The target is an MmpS family transport accessory protein from Streptomyces, possibly a single domain of it.

Target sequence: MRYEVTGTAESVSIAYSTWQDGDQSTSQVTARSLPWTKEVTAKGFMKGATLGVTLGESGGEVACSVIVDDQPPRRATASGAFATATCSGS

Starting nanobody, numbered sequentially along the chain: DVQLVESGGGLVQPGGSLRLSCAASESISSFDTMAWYRQGPGEQRELVAVIASLDLTAYADSVKGRFTISRDNAKNMVYLLMSNLRPEDTAVYYCNRFDATPWGQGTQVTVSS

Predicted structure:
């Protein structure tokens, strides 16, 4: 599966679901440029995969996308300072 | 709606630290964005920090690197750890859901030079 964050922003905070030994975890990163993409291996226990992105004080516009195999992407958008977009797979 | 009570303010020297607490009267969802705001004397209220879904955080540039927002959903608490405080951080600090009303009484933080 793949996570994507696109849009216009100086920097954004991103959190996304990962899986370790069947347990779901959350990873966080600051992206200083867009687009940002991440591929994650999810097996057997993938339910409610989540991607979140929060804009900083400078604002801008962002879109998140969660792409699971050949399924249509799950997508959400946010704009403005401190706004958050949250995307859920499946 | 949820009642929010701020506490932990006080008088502190420049360079000092304080931890503010925000107690919610009922459960806050981990997907709700919670925020700390502040309003100085004669100023408009400004947002200083948010904690959003998946515990994503963002800060106003004026406090970035000095303030840390956190929450404990089991205790219905949101916190703001303030370090390296400056006189310009003097304000009444409010906690609320992002872009929500009404406002609580706030907690006064005074940084005296």
């Amino acid at each position: 599966m793949r996570y994507e964050v696109t849009g216009t922003a100086e920097s954004v905070s991103i959190a996304y679901s990962t899986w370790q030994d069947g347990d779901q975890s959350t990873s966080q990163v600051t992206a200083r440029s867009l687009p940002w993409t991440k591929e994650v291996t999810a097996k057997g226990f993938m339910k409610g995969a989540t991607l979140g992105v929060t804009l900083g004080e400078s604002g801008g516009e962002v879109a998140c996308s969660v792409i699971v195999d050949d399924q249509p992407p799950r997508r959400a958008t946010a704009s403005g300072a401190f706004a958050t977009a949250t995307c859920s797979g499946s | 709606d949820v009642q929010l009570v701020e506490s932990g303010g006080g008088l502190v020297q420049p360079g000092g630290s304080l931890r503010l607490s925000c107690a919610a009267s009922e459960s806050i969802s981990s997907f709700d964005t919670m925020a700390w705001y502040r309003q100085g004397p004669g100023e408009q209220r400004e947002l200083v920090a948010v904690i959003a879904s998946l515990d994503l955080t963002a800060y106003a540039d004026s406090v970035k690197g000095r303030f840390t927002i956190s929450r404990d959903n089991a205790k219905n608490m949101v916190y703001l750890l303030m370090s390296n405080l400056r006189p310009e951080d003097t304000a009444v600090y409010y906690c609320n859901r992002f872009d929500a009303t009404p406002w609580g009484q706030g907690t006064q933080v005074t940084v005296s030079s």

All structures and binding effects described here are inferred by computation, and none has been measured.

## Step 1: Positions 54 and 58

Q: What happens when the starting nanobody receives Leu54Met and Ala58Leu in CDR2?

A: The pair is predicted to impair binding severely. Originally, Leu54 packs against target Ala15 and Thr50 and makes a backbone hydrogen bond to target Gln28, while Ala58 rests on target Phe82. The variant cannot be placed reliably on the target. Both substitutions keep hydrophobic character, so shape may be at issue, though neither can be singled out. The starting sequence remains the working design.

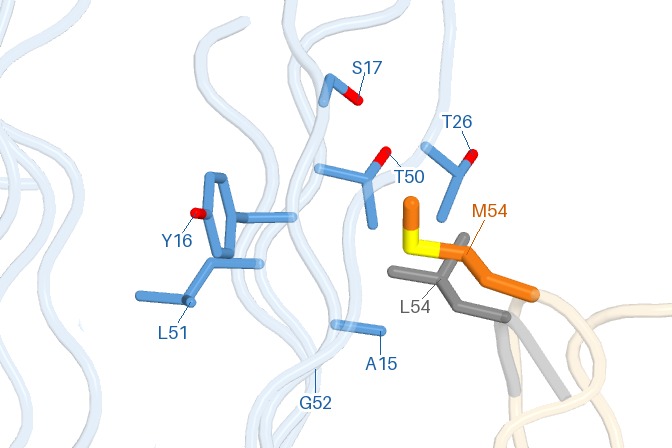
Leu54Met near target Ala15, Tyr16 and Thr50, with the old side chain gray, the new one orange and target residues blue. The close-ups each come from a single predicted structure, whose polar contacts are dashed; the text goes by what most predictions agree on, which may be fewer bonds.

## Step 2: Positions 33, 54 and 59

Q: How does the binder fare with Thr33Val in CDR1, plus Leu54Arg and Tyr59Lys in CDR2?

A: These are expected to hurt greatly, and no dependable complex emerges. Thr33 only grazed target Thr84, and Tyr59 only brushed target Glu57 and Phe82. Leu54 was more closely engaged, so placing a charge on its uncharged patch is a plausible cause. The working design is unchanged.

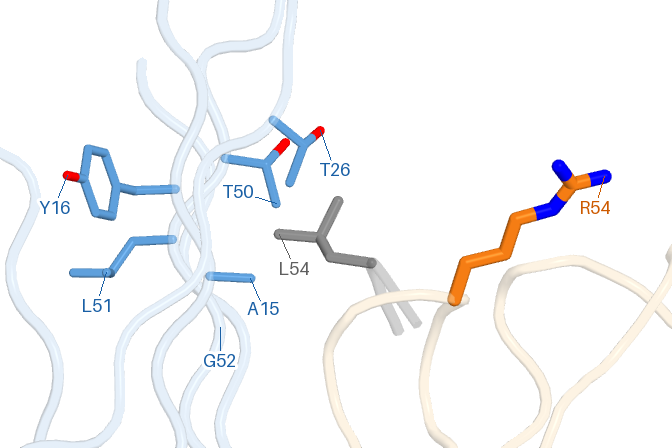
Leu54Arg near target Ala15 and Thr50, with the variant superimposed on the earlier design's pose.

## Step 3: Positions 59 and 98

Q: What is the effect of Tyr59Ser together with Phe98Trp in CDR3?

A: Predicted binding is impaired. Trp98 keeps the old contact with target Phe82 and extends to target Ala83, while Ser59 still skims Phe82 but no longer reaches target Glu57. The contacts offer no clear explanation for the decline. Neither substitution is kept.

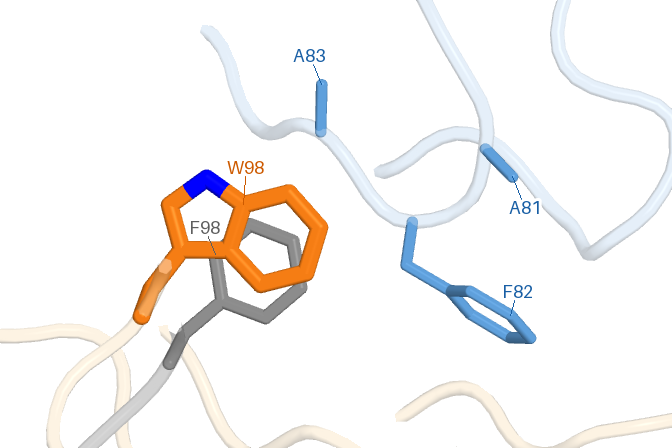
Phe98Trp beside target Ala81, Phe82 and Ala83.

## Step 4: Positions 55, 58 and 98

Q: What follows from Asp55Asn in CDR2, combined with Ala58Val and Phe98Tyr?

A: Together they are predicted to improve binding. Val58 packs on target Thr54 as well as Phe82, suggesting that its branched side chain fills space alanine left open. Tyr98 keeps an aromatic ring on target Phe82, adds packing on Ala83 and hydrogen-bonds to the backbone of Ala81, a bond its hydroxyl could supply. Asn55 removes a charge and trades a backbone hydrogen bond with target Gln28 for a faint touch.

Nearby, binder Leu54 gains target Tyr16 and Thr26, binder Leu56 gains target Gln28 but loses Gly52, and binder Thr57 loses its backbone hydrogen bond to target Ser13. The credit cannot be divided, and all three substitutions enter the working design.

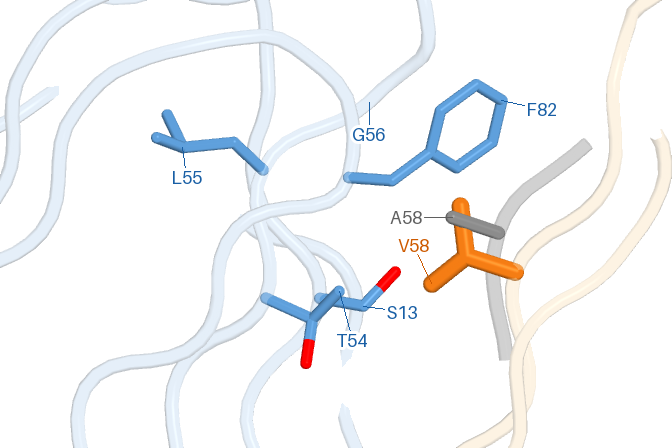
Ala58Val near target Ser13, Thr54 and Phe82.

## Step 5: Positions 53 and 58

Q: What do the CDR2 substitutions Ser53Glu and Val58Leu do?

A: A large loss of binding is predicted. Ser53 had hydrogen-bonded to target Thr86, and Val58 had packed against target Thr54 and Phe82, but the variant finds no convincing placement. Leu58 also accompanied this result in step 1, hinting that its shape fits poorly, although the longer, charged Glu53 could contribute. Both are discarded.

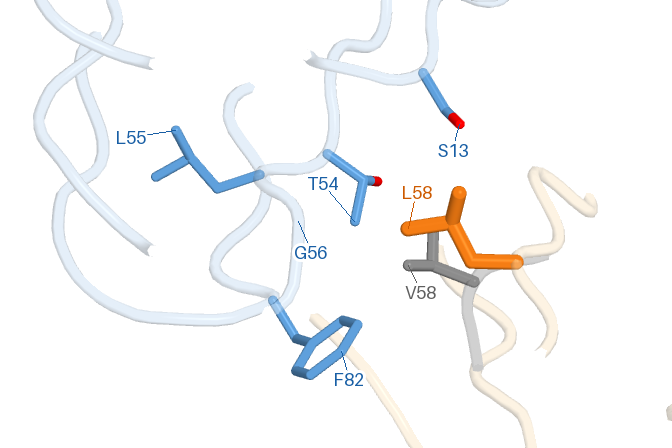
Val58Leu near target Thr54, Gly56 and Phe82.

## Step 6: Positions 31, 55 and 59

Q: How does the design respond to Phe31Thr in CDR1, along with Asn55Val and Tyr59Ile?

A: The combination is expected to hurt badly. Phe31 packs on target Thr86 in the working design, whereas the smaller Thr31 makes no lasting contact. Val55 restores the backbone hydrogen bond to target Gln28, Ile59 grazes target Phe82 as tyrosine did, and binder Leu54 loses target Tyr16. The lost packing may outweigh the recovered bond. The working design stays.

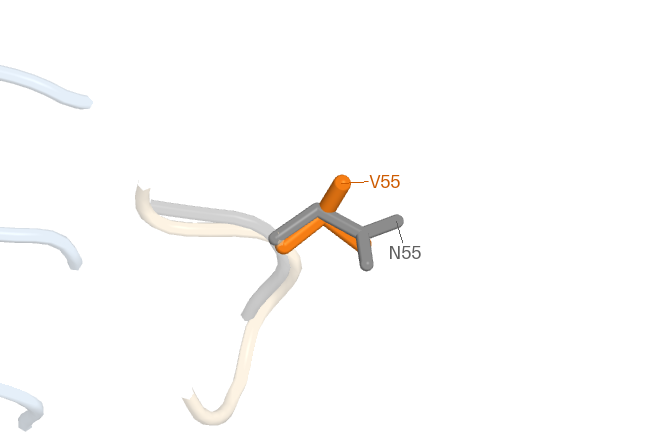
Asn55Val, with no target residue near enough to be drawn.

## Step 7: Positions 33 and 98

Q: What comes of pairing Thr33Lys with Tyr98Phe?

A: Binding is predicted to be greatly impaired, with no trustworthy arrangement of the two proteins. Phenylalanine lacks the hydroxyl that probably links Tyr98 to the backbone of target Ala81. Yet the starting design tolerated Phe98, so suspicion also falls on Lys33, a long, charged residue where threonine just touched target Thr84. Neither is adopted.

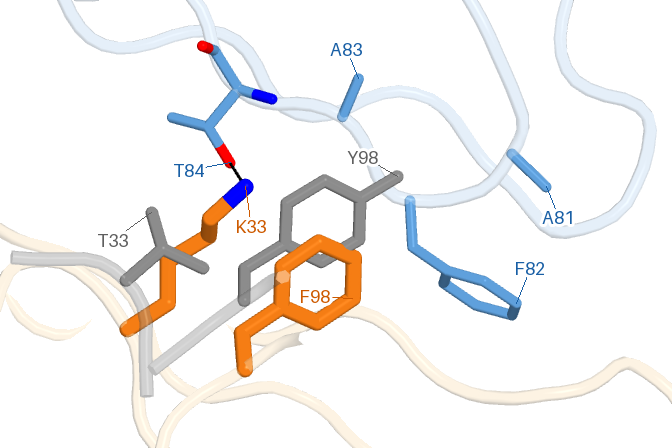
Tyr98Phe and Thr33Lys beside target Ala81, Phe82, Ala83 and Thr84.

## Step 8: Positions 31, 54 and 59

Q: Where do Phe31Ile, Leu54Glu and Tyr59Asp leave the design?

A: They are expected to hurt substantially, and the bound position becomes uncertain. Phe31 had packed on target Thr86, Leu54 on target Ala15, Tyr16, Thr26 and Thr50, and Tyr59 had lightly touched target Phe82. Covering a carboxylate with the uncharged patch around Leu54 could be costly, as was suspected for arginine. All three are dropped.

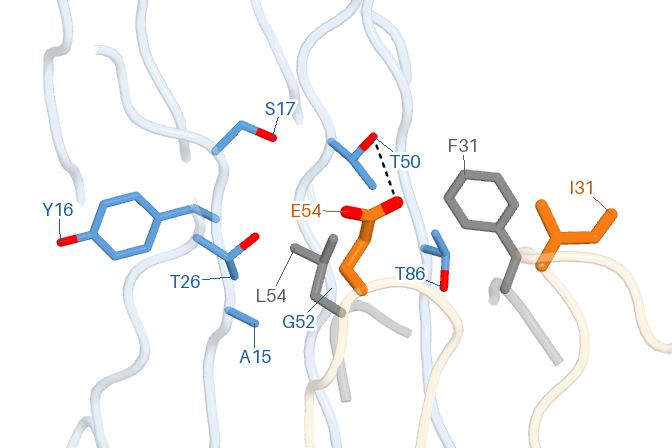
Leu54Glu and Phe31Ile with target Ala15, Tyr16, Thr26, Thr50 and Thr86.

## Step 9: Positions 53 and 56

Q: What results from Ser53Ala and Leu56Ile, both in CDR2?

A: This pair is expected to help binding. Ala53 gives up the hydrogen bond to target Thr86 and only brushes it. Ile56 keeps target Ser13 and Ala15 and picks up Gly52, while losing Ile14, Gln28 and Thr54. Binder Leu54 also loses target Tyr16.

These contacts do not explain the gain. Isoleucine's branch near the backbone may suit the target's strand surface, but that is conjecture. Both substitutions join the working design.

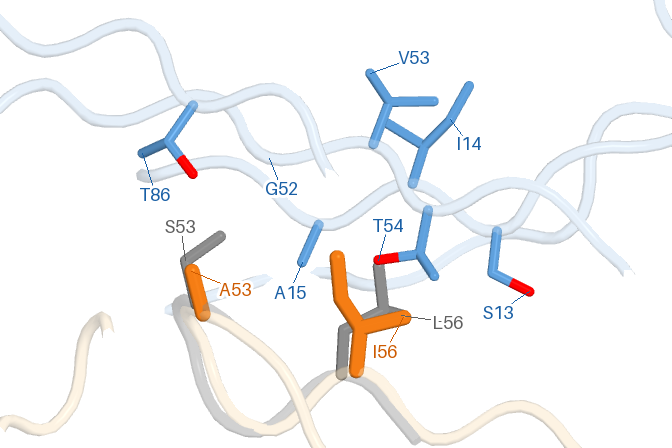
Leu56Ile and Ser53Ala with target Ser13, Ala15, Gly52 and Thr86.

## Step 10: Positions 50, 54 and 98

Q: What happens with Val50Thr in CDR2, plus Leu54Ile and Tyr98Leu?

A: The prediction is a severe impairment of binding, without a credible complex. Val50 and Tyr98 both lay against target Phe82. Threonine makes the former more polar, and leucine removes the latter's ring and hydroxyl. Ile54 also reshapes the side chain that met target Ala15 and Thr50. Any of these could matter, and none is retained.

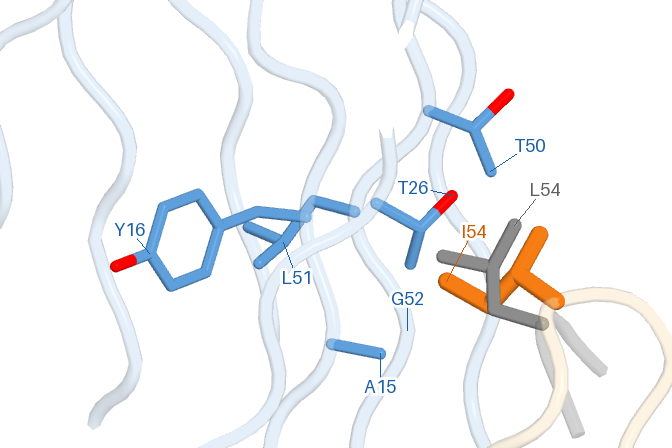
Leu54Ile near target Ala15, Tyr16 and Thr50.

## Step 11: Positions 54 and 98

Q: How do Leu54Met and Tyr98Arg compare with the working design?

A: They are predicted to impair binding. Met54 preserves leucine's contacts and adds target Tyr16 and Leu51. Arg98 preserves tyrosine's and adds a hydrogen bond to the backbone of target Phe82, while binder Ile56 gains target Val53. The decline is not evident from the contacts, though ordering flexible side chains and partly burying a charge may carry a cost. The working design stands.

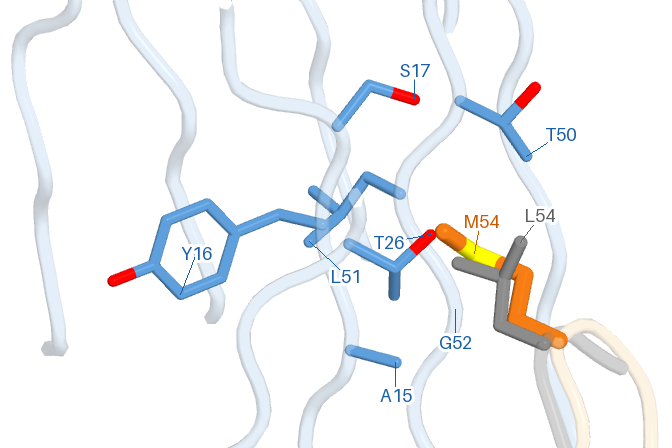
Leu54Met beside target Ala15, Tyr16, Thr50 and Leu51.

## Step 12: Positions 31, 58 and 59

Q: What is the outcome of Phe31Val, Val58Arg and Tyr59Gln?

A: These are expected to hurt binding sharply. Arg58 keeps valine's packing, adds packing on target Ser13, and hydrogen-bonds to target Ser11, Ser13 and the backbone of Thr54. Gln59, like tyrosine, only skims target Phe82, and Val31 loses hold of target Thr86. The new bonds may not repay that loss or the removal of water from arginine. Nothing carries forward.

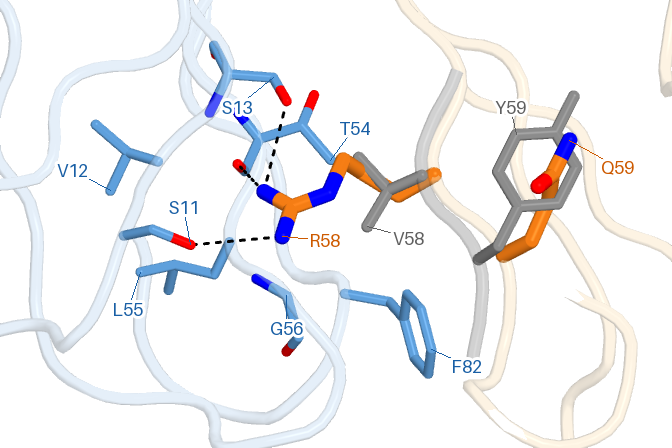
Val58Arg and Tyr59Gln near target Ser11, Ser13, Thr54 and Phe82.

## Step 13: Positions 31, 59 and 98

Q: What do Phe31Leu, Tyr59His and Tyr98Gln do together?

A: Predicted binding weakens. Leu31 does not maintain the contact with target Thr86, and His59 remains marginal at target Phe82. Gln98 hydrogen-bonds to the backbone of target Phe82, but gives up tyrosine's bond to Ala81 and its packing on Phe82 and Ala83. A polar link seems insufficient to replace the rings at 31 and 98. The working design is kept.

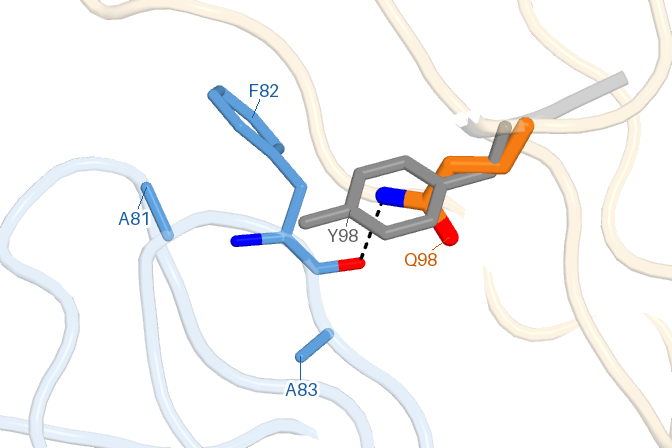
Tyr98Gln beside target Ala81, Phe82 and Ala83.

## Step 14: Positions 53, 58 and 98

Q: What if Ala53Ser and Val58Ala restore two starting residues, alongside Tyr98Lys?

A: The set is expected to hurt. Ser53 regains its hydrogen bond to target Thr86, but Ala58 loses target Thr54, and Lys98 holds only target Phe82, without Ala81 or Ala83. Elsewhere, binder Phe31 leaves target Thr86, Ile56 gains target Val53 and Thr54, and binder Thr57 recovers its backbone bond to target Ser13. Sparser packing around Phe82 may outweigh these gains. The variant is set aside.

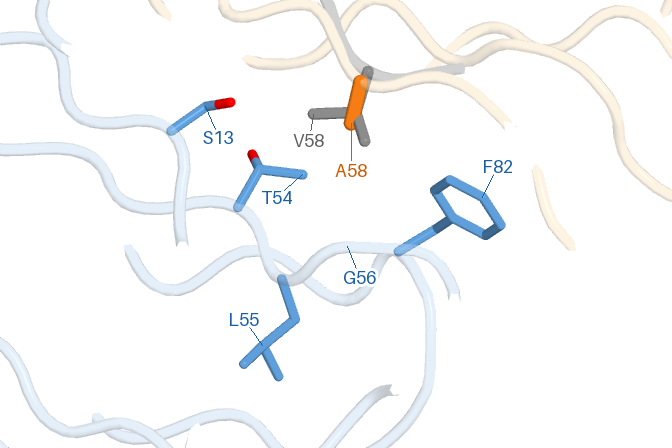
Val58Ala near target Thr54 and Phe82.

## Step 15: Positions 54 and 58

Q: How does Leu54Met fare when paired with Val58Gln?

A: An impairment of binding is predicted. Met54 adds target Tyr16 and Leu51 but loses the backbone bond to Gln28. Gln58 extends valine's packing to target Ser13, Leu55 and Gly56, and hydrogen-bonds to Ser13 and the backbone of Thr54. Binder Ile56 gains target Val53 and binder Thr57 bonds to target Ser13, while Phe31 loses target Thr86. Broader contact again brings no predicted benefit, for reasons that remain unclear. Leu54 and Val58 stay.

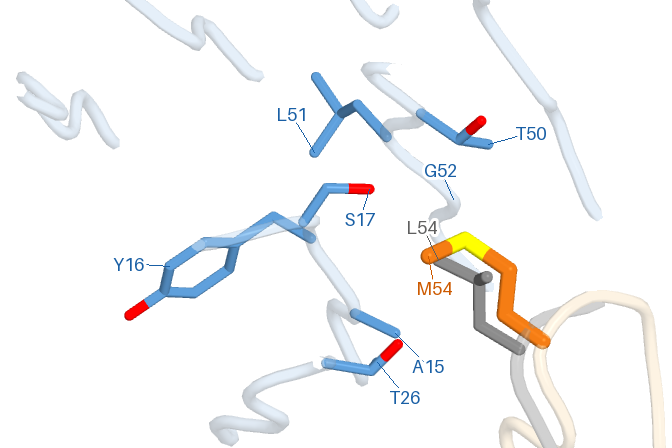
Leu54Met among target Ala15, Tyr16, Thr50 and Leu51.

## Step 16: Positions 58 and 98

Q: What is the effect of Val58Ser with Tyr98Trp?

A: It is expected to hurt a great deal, leaving no reliable model of the complex. Both original residues packed on target Phe82. Serine offers less nonpolar surface than valine, and tryptophan is bulkier than tyrosine and lacks its hydroxyl. Trp98 could still be placed on the target in step 3, so the combination may be responsible. Neither is kept.

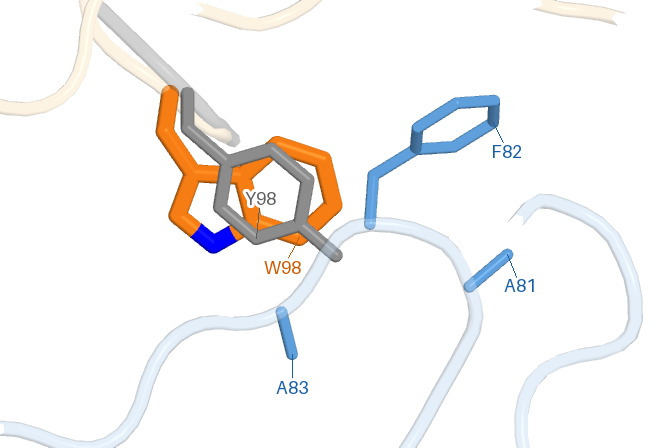
Tyr98Trp near target Ala81, Phe82 and Ala83, with the variant overlaid on the earlier design's pose.

## Step 17: Positions 56 and 59

Q: How does the binder respond to Ile56Ala and Tyr59Trp?

A: Binding is predicted to suffer. Where Ile56 packed on target Ser13, Ala15 and Gly52, alanine merely brushes Ser13, Ala15 and Gln28. Trp59 still only grazes target Phe82. Binder Phe31 shifts from target Thr86 to Thr50, and binder Leu54 gains target Tyr16 but loses its bond to Gln28. Alanine is probably too small to cover this surface. The working design is unchanged.

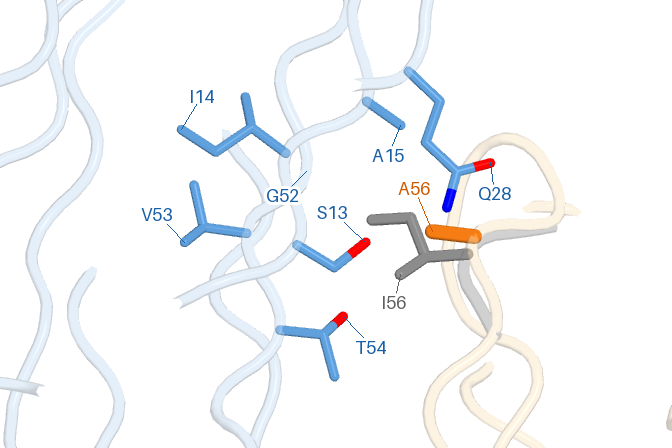
Ile56Ala near target Ser13, Ala15, Gln28 and Gly52.

## Step 18: Positions 33, 50 and 53

Q: What follows from Thr33Gly, Val50Phe and Ala53Gly?

A: They are predicted to impair binding heavily. The glycines lose the light contacts with target Thr84 and Thr86, while Phe50 keeps target Phe82 and adds Thr54. Binder Ile56 gains target Val53 and Thr54, and binder Thr57 bonds to target Ser13. However, Phe31 leaves target Thr86, and the backbone bonds from binder Leu54 to target Gln28 and binder Asp61 to target Glu57 disappear. Looser loops or the added bulk may disturb the fit. None is adopted.

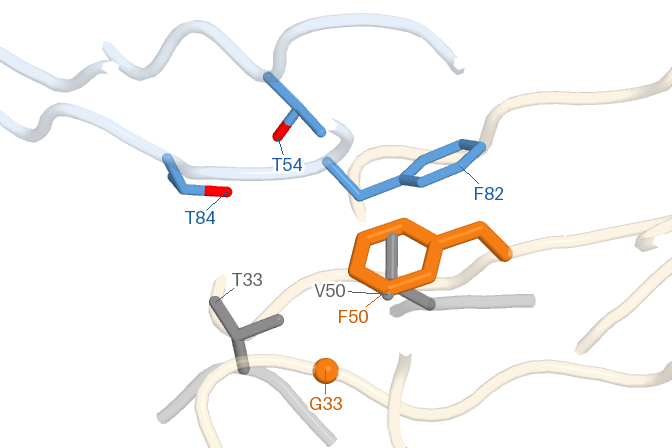
Val50Phe and Thr33Gly with target Thr54, Phe82 and Thr84.

## What the target wants

The best design overall is the one from step 9, carrying Ser53Ala, Asp55Asn, Leu56Ile, Ala58Val and Phe98Tyr. It is predicted to bind better than the start, with moderate confidence in its modelled interface.

Final sequence: DVQLVESGGGLVQPGGSLRLSCAASESISSFDTMAWYRQGPGEQRELVAVIAALNITVYADSVKGRFTISRDNAKNMVYLLMSNLRPEDTAVYYCNRYDATPWGQGTQVTVSS

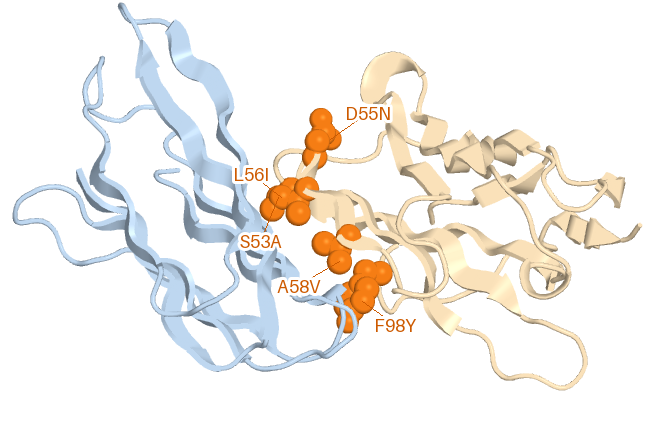
The final complex, with the target pale blue, the binder pale orange and side chains that differ from the start as orange spheres.

The predictions favor nonpolar packing across the target's strands. Target Phe82 is the focus, met by binder Leu47 in the framework, Val50, Val58 and Tyr98. Compact, branched valine is favored at 58, and at 98 an aromatic ring with a hydroxyl able to reach the backbone of target Ala81.

Around target Ser13, Ala15, Thr50 and Gly52, the favored side chains are medium-sized and aliphatic: binder Leu54 and Ile56. Binder Phe31 covers target Thr86, Ala52 rests on target Thr84, and a small residue suffices at 53. Backbone hydrogen bonds join binder Leu54 to target Gln28 and binder Asp61 to target Glu57, the latter despite their like charges.

The predictions argue against charge at binder positions 54, 58 and 98, leucine at 58, and smaller side chains at 31 or 56. No variant replacing the peripheral Thr33 or Tyr59 is predicted to help, and extra contacts alone do not signal better predicted binding. Because substitutions always came in groups, these preferences are inferences from combinations.